The surface covered by this nanobody was a largely hydrophobic patch of helical side chains, bordered by a short arginine-bearing loop and the basic C-terminal tail. It belongs to an HTH araC/xylS-type domain-containing protein from a Verrucomicrobiota bacterium. All structures and binding effects here came from computation, so they are plausible estimates that no experiment has checked.

Target sequence: MFKKATGISFIDYLSRARVEKSQTLLLNPNSRISEAAFASGFHSMTNFNRAFRRIVGRSPTQFRELLPKLRRSGRNGQ

Starting nanobody: QVQLVESGGGLVQAGGSLRLSCAASGYTSSIYLMGWFRQAPGKEREGVAAMILRTDFPLYADSVKGRFTISRDKGKNTVYLQMDSLKPEDTATYYCAALMNSDIESDSFHWGQGTQVTVSS

Folding the sequences together gives this model.
């Protein structure tokens, strides 16, 4: 039913919701990436990493590394 | 080449609100993140809030969580910073910043010219 109505598979919709939840969990610098993935509803790190990169545009590790850059001025701010 | 134009700064009493806007033009399809930094006299420039445009995911400095809200217009490269419950400590020049997909590894932000926010006690 849902799949026909939206043109988006139910699995793809769930993956987006799970990735969005994982972005929030990854804000905690002390959490393990695997713990964020499983708490978000993924059962495989392979599937998590693939879905996260597809939706967010970078790996979970690269996303987390962005946070310290925002606390510092950019290079052009020098 | 991307250009960033800020607006919405001003003078406001403590407890008041302001809304900043930043409009991006030029090669805007390559923008990964847009956000706001601020700098008070004698202090280092610090990040305030940012948004990853692919997912509309907001990021906030601890000092502004719960008081500031970043948002964007769908279909436009315009981001807003709603600043509520303003404190004198929020007084600074606020700069819009953009990180392009091609500049992520280089940390090369593109900057607006800044807009002044002054919060009187």
């Amino acid at each position: 039913m849902f799949k026909k109505a939206t043109g988006i598979s139910f699995i793809d919709y769930l993956s987006r919701a799970r990735v969005e939840k994982s972005q929030t969990l990854l804000l905690n610098p002390n959490s393990r990436i695997s713990e964020a993935a499983f708490a978000s509803g993924f059962h495989s790190m392979t599937n998590f990493n693939r879905a996260f990169r597809r939706i967010v545009g970078r790996s979970p590790t690269q996303f987390r590394e962005l946070l310290p850059k925002l606390r510092r001025s950019g290079r052009n701010g020098q | 080449q991307v250009q960033l134009v800020e607006s919405g700064g001003g003078l406001v009493q403590a407890g008041g609100s302001l809304r900043l806007s930043c409009a991006a033009s030029g090669y805007t399809s390559s923008i990964y993140l847009m956000g706001w930094f601020r700098q008070a006299p004698g202090k280092e420039r610090e990040g305030v809030a940012a948004m990853i445009l692919r997912t509309d995911f907001p990021l906030y400095a601890d000092s502004v969580k719960g008081r500031f809200t970043i948002s964007r217009d769908k279909g436009k490269n315009t981001v807003y910073l709603q600043m509520d419950s303003l404190k004198p400590e929020d007084t600074a020049t606020y700069y819009c910043a953009a990180l392009m997909n091609s500049d992520i590894e280089s940390d090369s932000f593109h900057w607006g010219q800044g807009t002044q926010v002054t919060v009187s006690s």

Residues are numbered sequentially along each chain, without an antibody numbering scheme. In the starting model, the binder's CDR2 lay across target residues Gln23, Thr24, Leu27 and Phe63, while side chains from all three CDRs and the framework gathered around target Leu70. CDR1 and CDR3 also met target Arg58. Every mutation below was made in the binder and compared with the working design, meaning the best one up to that point.

## Variant 1: Arg54Lys

Arg54Lys, in CDR2, was predicted to diminish binding. The binder's arginine had hydrogen bonded to the backbone of the target's own Arg54 and rested against target Gly57. With lysine, the complex could not be modelled reliably. Lysine keeps the charge, so the reach and hydrogen-bonding geometry of the guanidinium group probably mattered. The starting design was retained.

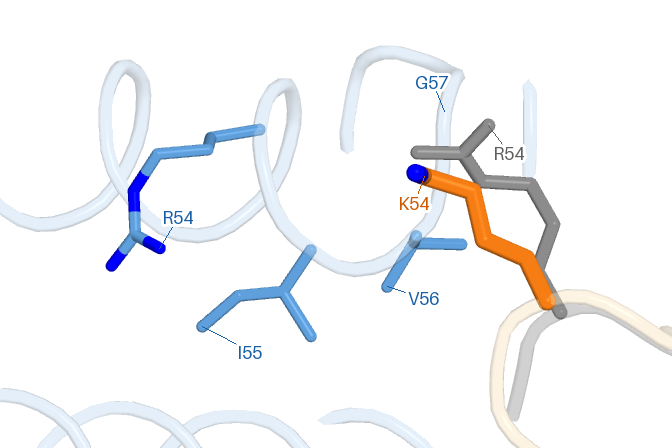
Arg54Lys near target Arg54, Ile55, Val56 and Gly57, with the old side chain in gray, the new one in orange and target residues in blue. Throughout, dashed lines are the polar contacts of just the one model drawn; the text goes by what most predictions agree on, which may be fewer bonds.

## Variant 2: Tyr32Phe

Tyr32Phe, in CDR1, was predicted to boost binding. Tyrosine had leaned on target Arg58, whereas phenylalanine also reached target Val56 and Leu66. Removing the hydroxyl plausibly let the ring settle among these nonpolar side chains. Elsewhere, binder Met100 gained a backbone hydrogen bond to Arg58 and binder Thr55 nestled against target Gln23, while binder Ile104 lost touch with Arg58. This became the working design.

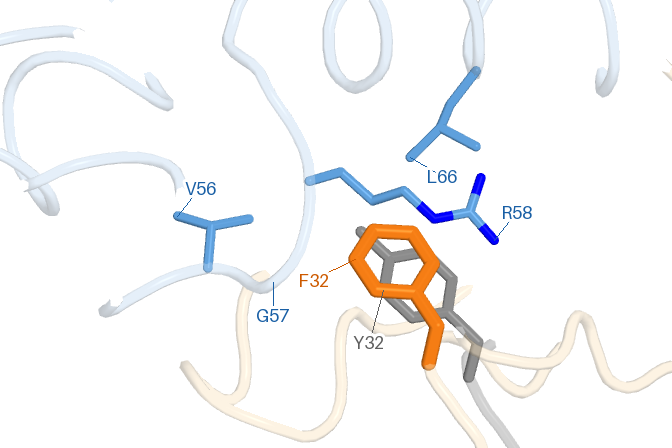
Tyr32Phe beside target Val56, Gly57, Arg58 and Leu66.

## Variant 3: Met100Leu

Met100Leu, in CDR3, left predicted binding essentially unchanged. Both residues hydrogen bonded to target Arg58 through the backbone, which likely explains why the side chain made little difference. Binder Ile104 regained its contact with Arg58 to no evident benefit, and Met100 stayed.

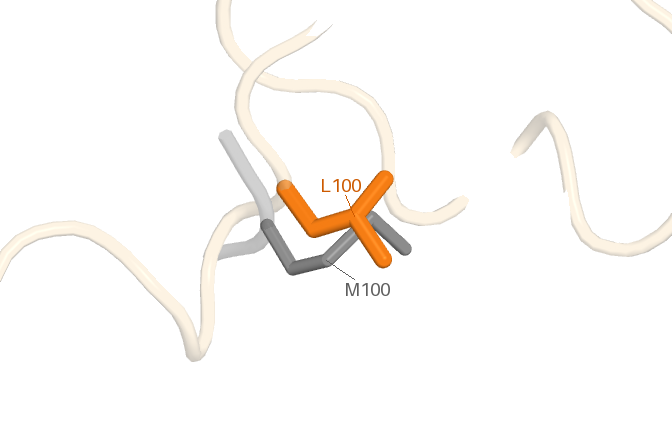
Met100Leu, with no target residue close enough to be drawn.

## Variant 4: Asn101Tyr

Asn101Tyr, also in CDR3, was predicted to diminish binding sharply. Asparagine had only grazed target Arg58, yet tyrosine left the binder without a dependable placement. So light a contact does not explain the loss, though a bulky ring might have crowded the target loop or reshaped CDR3. The mutation was discarded.

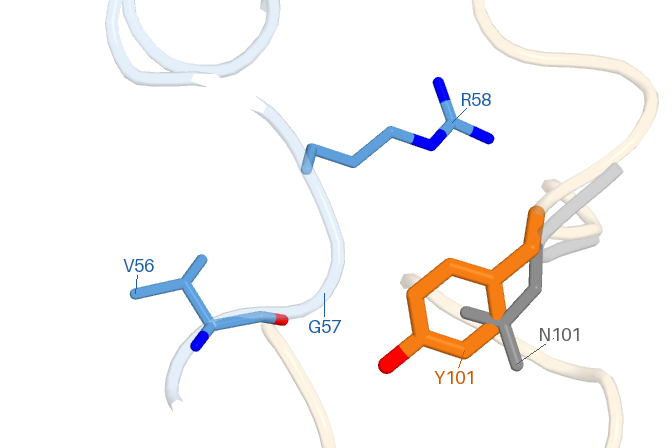
Asn101Tyr laid onto the earlier design's pose, near target Val56, Gly57 and Arg58.

## Variant 5: Leu99Met + Asp103Tyr

The CDR3 pair Leu99Met + Asp103Tyr was predicted to boost binding. Leu99 had merely brushed target Arg58 and Leu66, while methionine sat firmly against Leu66. Asp103 had been at the fringe of Arg58, and tyrosine found no lasting partner. Binder Arg45 also picked up target Gly74, and binder Arg54 lost contact with target Val56. A flexible methionine fitting against leucine is a tempting explanation, but neither mutation was tried alone. Both entered the working design.

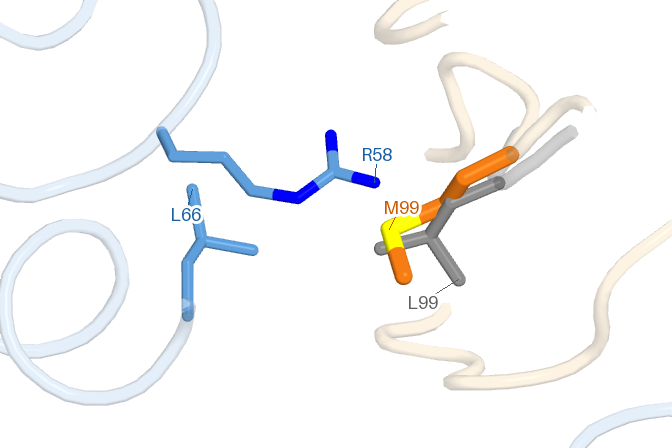
Leu99Met with target Arg58 and Leu66.

## Variant 6: Leu59Ile

With Leu59Ile, in CDR2, the prediction was a boost in binding. Leucine had touched target Leu66, Leu67 and Leu70, and isoleucine traded Leu66 for Leu27. Its branch closer to the backbone may have suited this leucine-rich surface better.

Binder Leu33 also made contact with Leu70. In the framework, Glu44 formed a salt bridge with target Arg72, and Arg45 hydrogen bonded backbone to backbone with target Ser73 while leaving Gly74. Ile59 was carried forward.

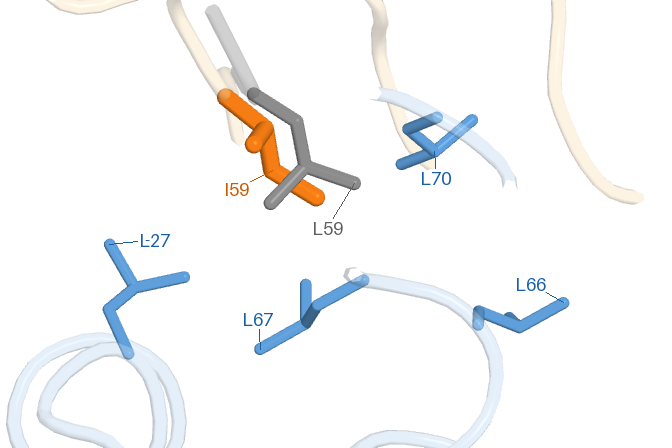
Leu59Ile among target Leu27, Leu66, Leu67 and Leu70.

## Variant 7: Asp107Phe

Asp107Phe, in CDR3, was expected to diminish binding severely. The aspartate had formed salt bridges with target Arg58 and Lys69, and no convincing complex emerged without it. Phenylalanine cannot balance those positive charges and adds considerable bulk, either of which could have hurt. Asp107 was kept.

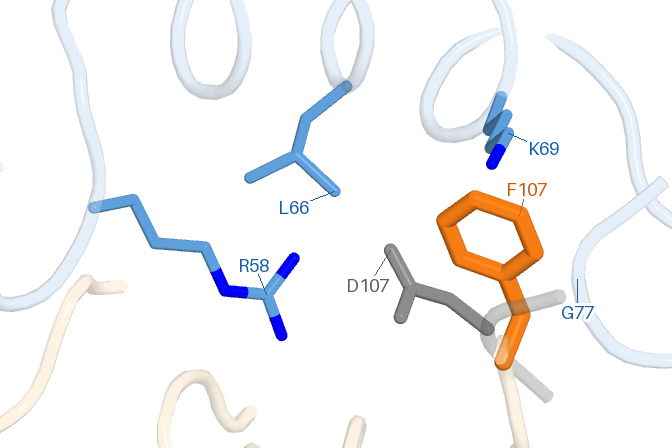
Asp107Phe overlaid on the earlier design's pose, with target Arg58, Leu66, Lys69 and Gly77.

## Variant 8: Phe32Trp + Phe57Lys

Together, Phe32Trp + Phe57Lys were predicted to diminish binding greatly. Phe32 had contacted target Val56, Arg58 and Leu66, and Phe57, in CDR2, had covered target Gln23, Thr24, Leu27 and Phe63. The variant's position on the target was uncertain. Tryptophan may have been too large, or lysine too polar for its site, but the effects could not be separated. Neither was adopted.

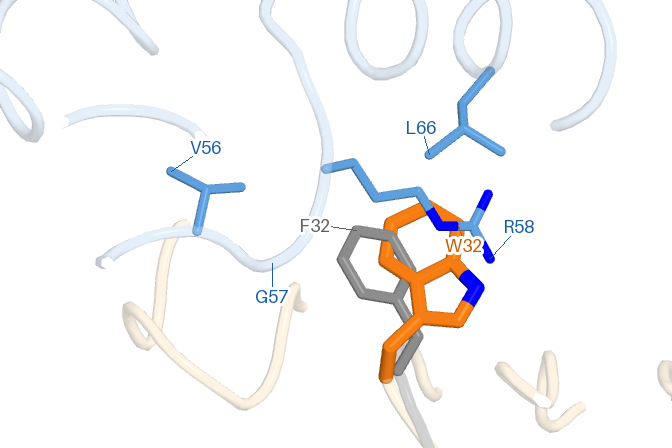
Phe32Trp placed on the earlier design's pose, beside target Val56, Gly57, Arg58 and Leu66.

## Variant 9: Phe57Tyr + Asn101Ser

For Phe57Tyr + Asn101Ser, predicted binding was again much diminished. Phe57 had been seated against target Gln23, Thr24, Leu27 and Phe63, while Asn101 only skimmed target Gly57 and Arg58. No trustworthy arrangement replaced these contacts. The more extensive contacts made position 57 the likelier cause, although this pair could not establish that. Both mutations were dropped.

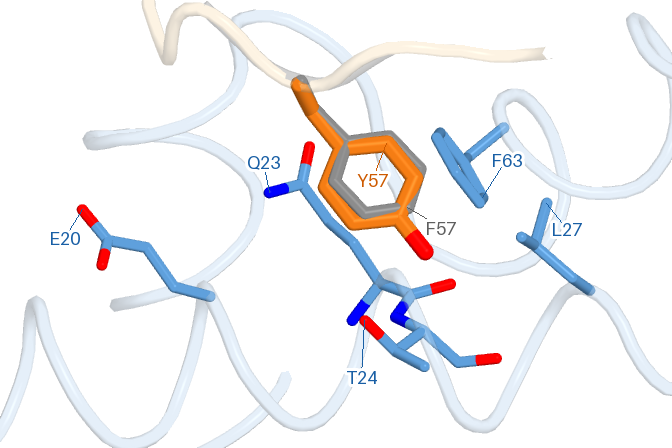
Phe57Tyr laid onto the earlier design's pose, among target Glu20, Gln23, Thr24, Leu27 and Phe63.

## Variant 10: Phe32Leu + Ser108Asp

Phe32Leu + Ser108Asp was predicted to diminish binding by a wide margin. The ring at 32 had spanned target Val56, Arg58 and Leu66, whereas Ser108, in CDR3, had no consistent target partner. The variant could not be placed with confidence. Leucine may have filled the ring's space poorly, or a new charge next to binder Asp107 may have disturbed the loop. The working design stood.

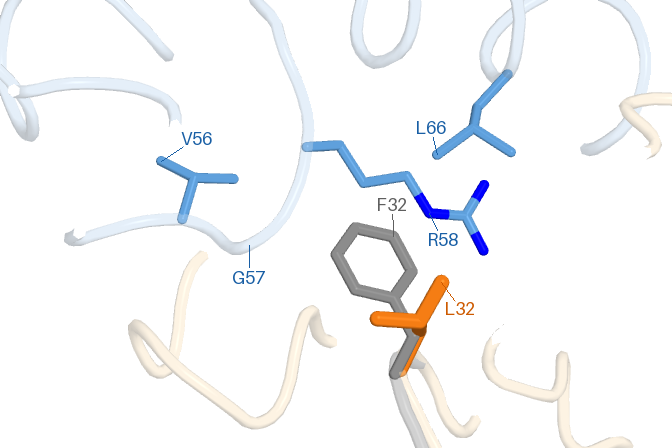
Phe32Leu overlaid on the earlier design's pose, near target Val56, Gly57, Arg58 and Leu66.

## Variant 11: Phe57Tyr

Phe57Tyr on its own was predicted to diminish binding sharply, so it could account for variant 9 without any help from Asn101Ser. The phenylalanine's fit against target Gln23, Thr24, Leu27 and Phe63 gave way to an unreliable model. The added hydroxyl was presumably hard to accommodate without moving the ring. Phe57 remained.

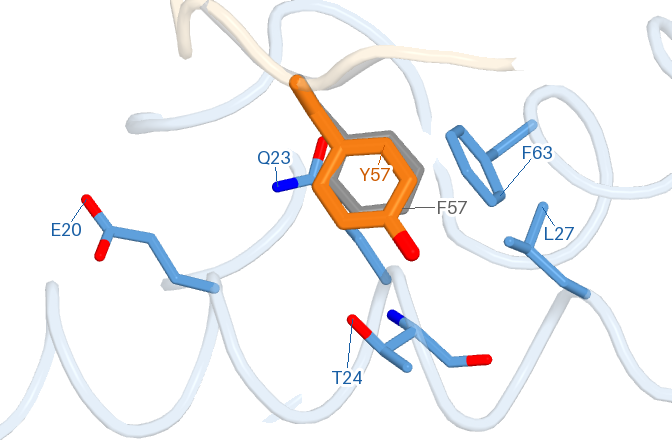
Phe57Tyr placed on the earlier design's pose, with target Glu20, Gln23, Thr24, Leu27 and Phe63.

## Variant 12: Ser30Asn + Thr55Ile

Ser30Asn + Thr55Ile greatly diminished predicted binding. Ser30, in CDR1, had no regular contact with the target. Thr55, in CDR2, had hydrogen bonded to target Gln23 and fitted against it, Ile55 and Val56. The variant yielded no credible binding mode. Isoleucine is larger and lacks the hydroxyl, which made it the stronger suspect, though Ser30Asn was not ruled out. Neither was kept.

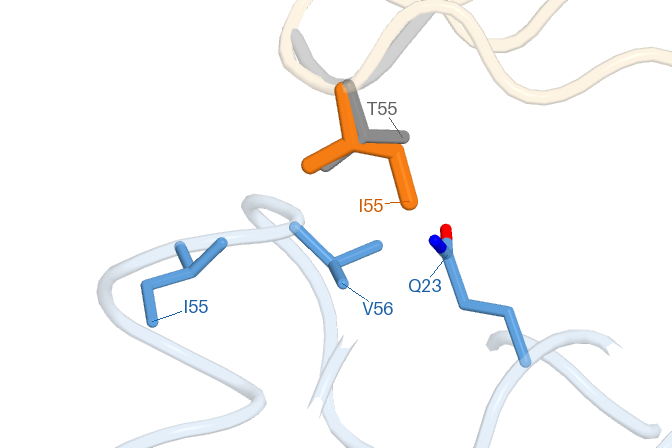
Thr55Ile laid onto the earlier design's pose, next to target Gln23, Ile55 and Val56.

## Variant 13: Ser108Ala

Ser108Ala was predicted to make no appreciable difference to binding. Neither residue engaged the target consistently, so the serine hydroxyl appeared dispensable. That did not settle whether a charge would be tolerated here. The working design retained serine.

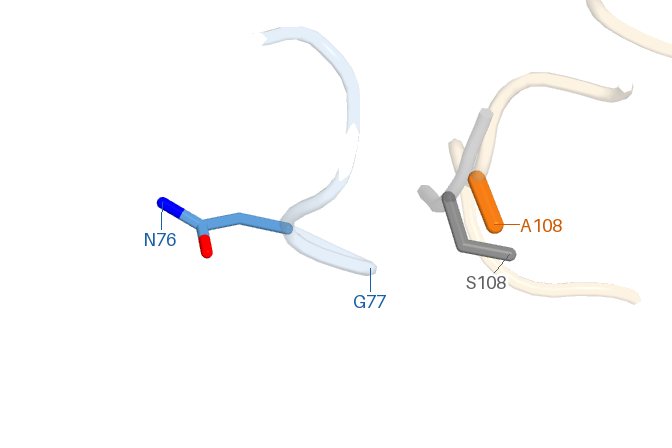
Ser108Ala near target Asn76 and Gly77.

## Variant 14: Phe109Asn

A steep drop in binding was predicted for Phe109Asn, in CDR3. The ring had rested on target Leu70, and with asparagine the docking became uncertain. A small polar amide probably could not replace that hydrophobic cover, and the ring may also have supported the loop. The mutation was rejected.

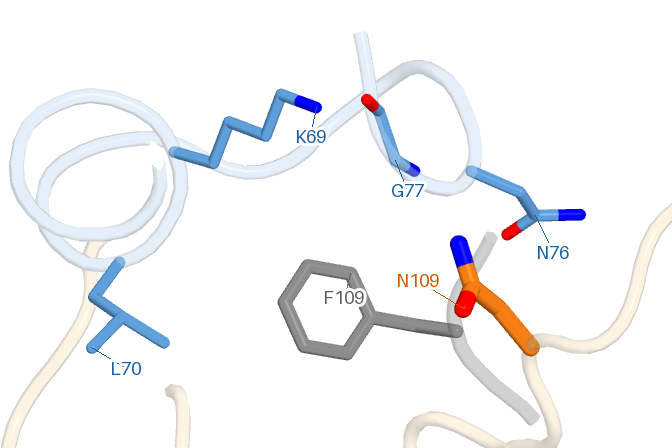
Phe109Asn overlaid on the earlier design's pose, with target Lys69, Leu70, Asn76 and Gly77.

## Variant 15: Thr55Val + Ile59Leu

Thr55Val + Ile59Leu was computed to diminish binding considerably. Valine kept the contact with target Ile55 but lost Val56 and Gln23, including the hydrogen bond. Leucine held on to target Leu67 while giving up Leu27 and Leu70, and binder Arg54 came away from Val56.

Valine is close to threonine in shape, which pointed to a role for the hydroxyl. However, Ile59Leu also undid the gain of variant 6, so the loss could not be assigned to position 55 alone. Both were discarded.

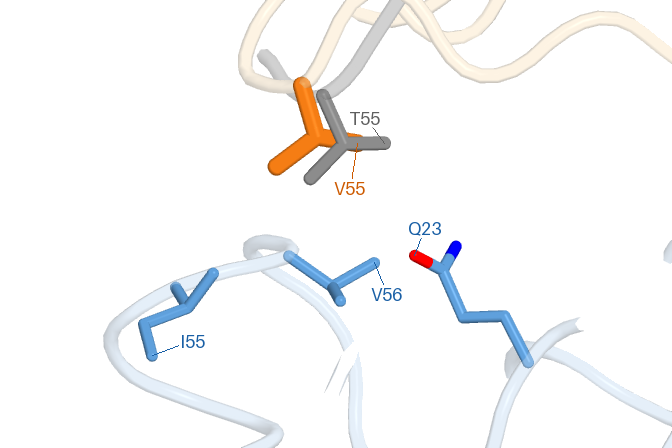
Thr55Val beside target Gln23, Ile55 and Val56.

## Variant 16: Phe32Lys

Phe32Lys was predicted to diminish binding drastically. In place of the ring's contacts with target Val56, Arg58 and Leu66, there was no well-defined interface. Lysine would bring a positive charge next to an arginine and into nonpolar surroundings, both likely unfavorable. Phe32 stayed.

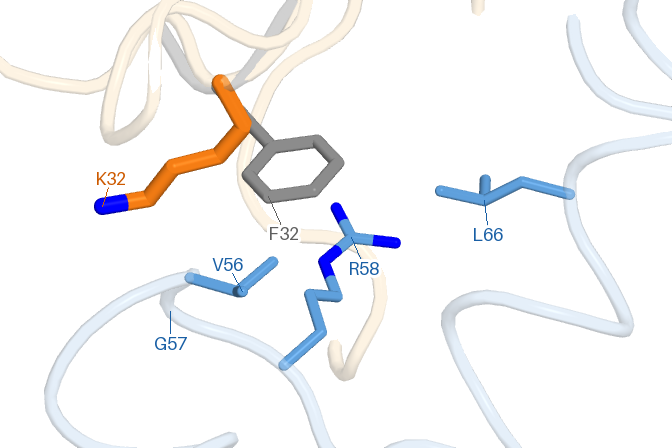
Phe32Lys placed on the earlier design's pose, among target Val56, Gly57, Arg58 and Leu66.

## Variant 17: Phe57Pro

With Phe57Pro, predicted binding was heavily diminished, and the binder had no reliable orientation. Proline is too short to cover target Gln23, Thr24, Leu27 and Phe63 as the aromatic ring had, and its constrained backbone may have distorted CDR2. It was not carried forward.

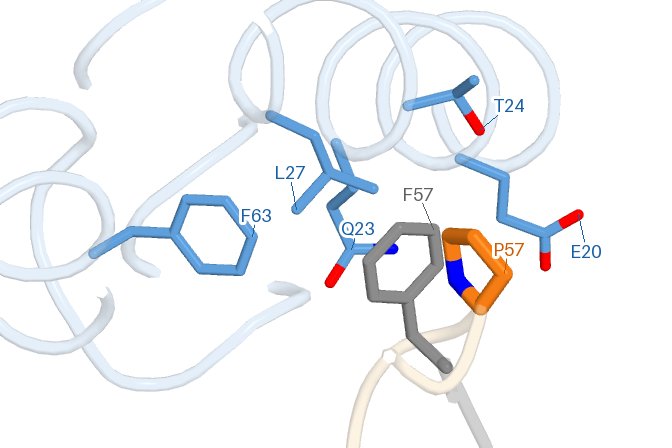
Phe57Pro laid onto the earlier design's pose, near target Glu20, Gln23, Thr24, Leu27 and Phe63.

## Variant 18: Ala50Phe + Phe57Tyr

The CDR2 pair Ala50Phe + Phe57Tyr was predicted to diminish binding, though less than Phe57Tyr alone. Phe50 touched target Leu70, as alanine had. Tyr57 kept target Gln23 and Leu27, exchanged its packing against Thr24 for hydrogen bonds to that residue, and lost Phe63. Binder Phe37 gained target Arg72, but binder Thr55 let go of Gln23 and binder Arg54 of target Val56.

The new hydrogen bonds apparently did not repay these losses. Comparison with variant 11 suggested that Ala50Phe partly offset the tyrosine, but it was never tried alone. Neither mutation was adopted.

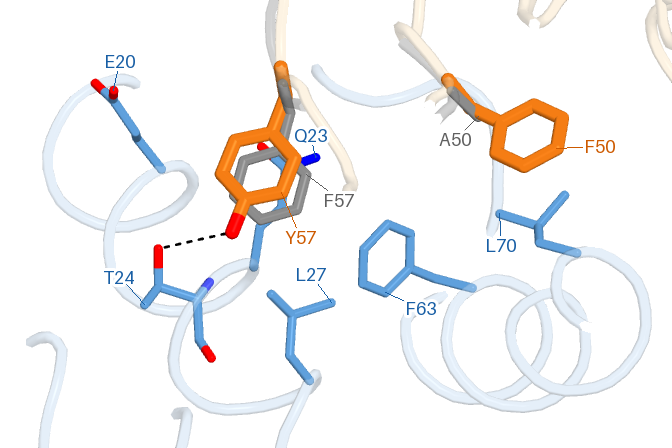
Ala50Phe + Phe57Tyr with target Glu20, Gln23, Thr24, Leu27, Phe63 and Leu70.

## The final design and what the target favors

The best design overall was variant 6, carrying Tyr32Phe + Leu59Ile + Leu99Met + Asp103Tyr. It was predicted to bind far better than the start, with a confidently modelled interface.

Final nanobody: QVQLVESGGGLVQAGGSLRLSCAASGYTSSIFLMGWFRQAPGKEREGVAAMILRTDFPIYADSVKGRFTISRDKGKNTVYLQMDSLKPEDTATYYCAAMMNSYIESDSFHWGQGTQVTVSS

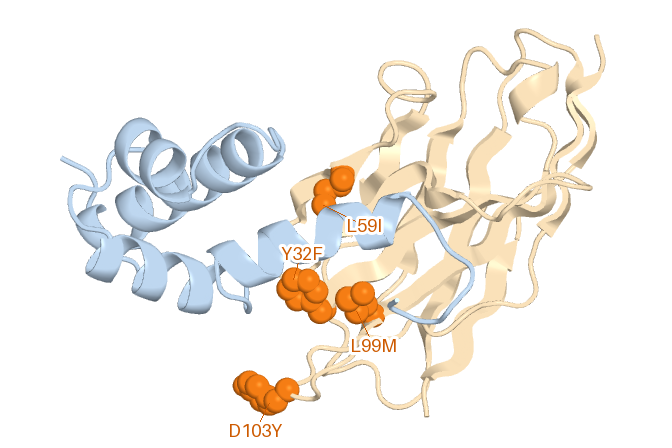
The whole final complex, with the target in pale blue, the binder in pale orange and side chains that differ from the start as orange spheres.

The predictions favored closely fitted hydrophobic side chains at the center: binder Phe32 against target Val56, Arg58 and Leu66, Phe57 against target Gln23, Thr24, Leu27 and Phe63, Ile59 among the target's leucines, and Phe109 on target Leu70. Met99 added contact with target Leu66, although its benefit was seen only together with Tyr103.

Around that center, they favored specific polar partners: binder Arg54 for the target backbone, Asp107 for target Arg58 and Lys69, and probably Thr55 for target Gln23. Framework residues Glu44 and Arg45 held the target's tail in the model but were never varied. Positions 100 and 108 accepted conservative swaps without gain.

The changes to avoid, by these predictions, were a hydroxyl on the ring at 32 or 57, lysine at 32 or 54, proline at 57, a small polar residue at 109, and a bulky aromatic at 101 or in place of the acid at 107.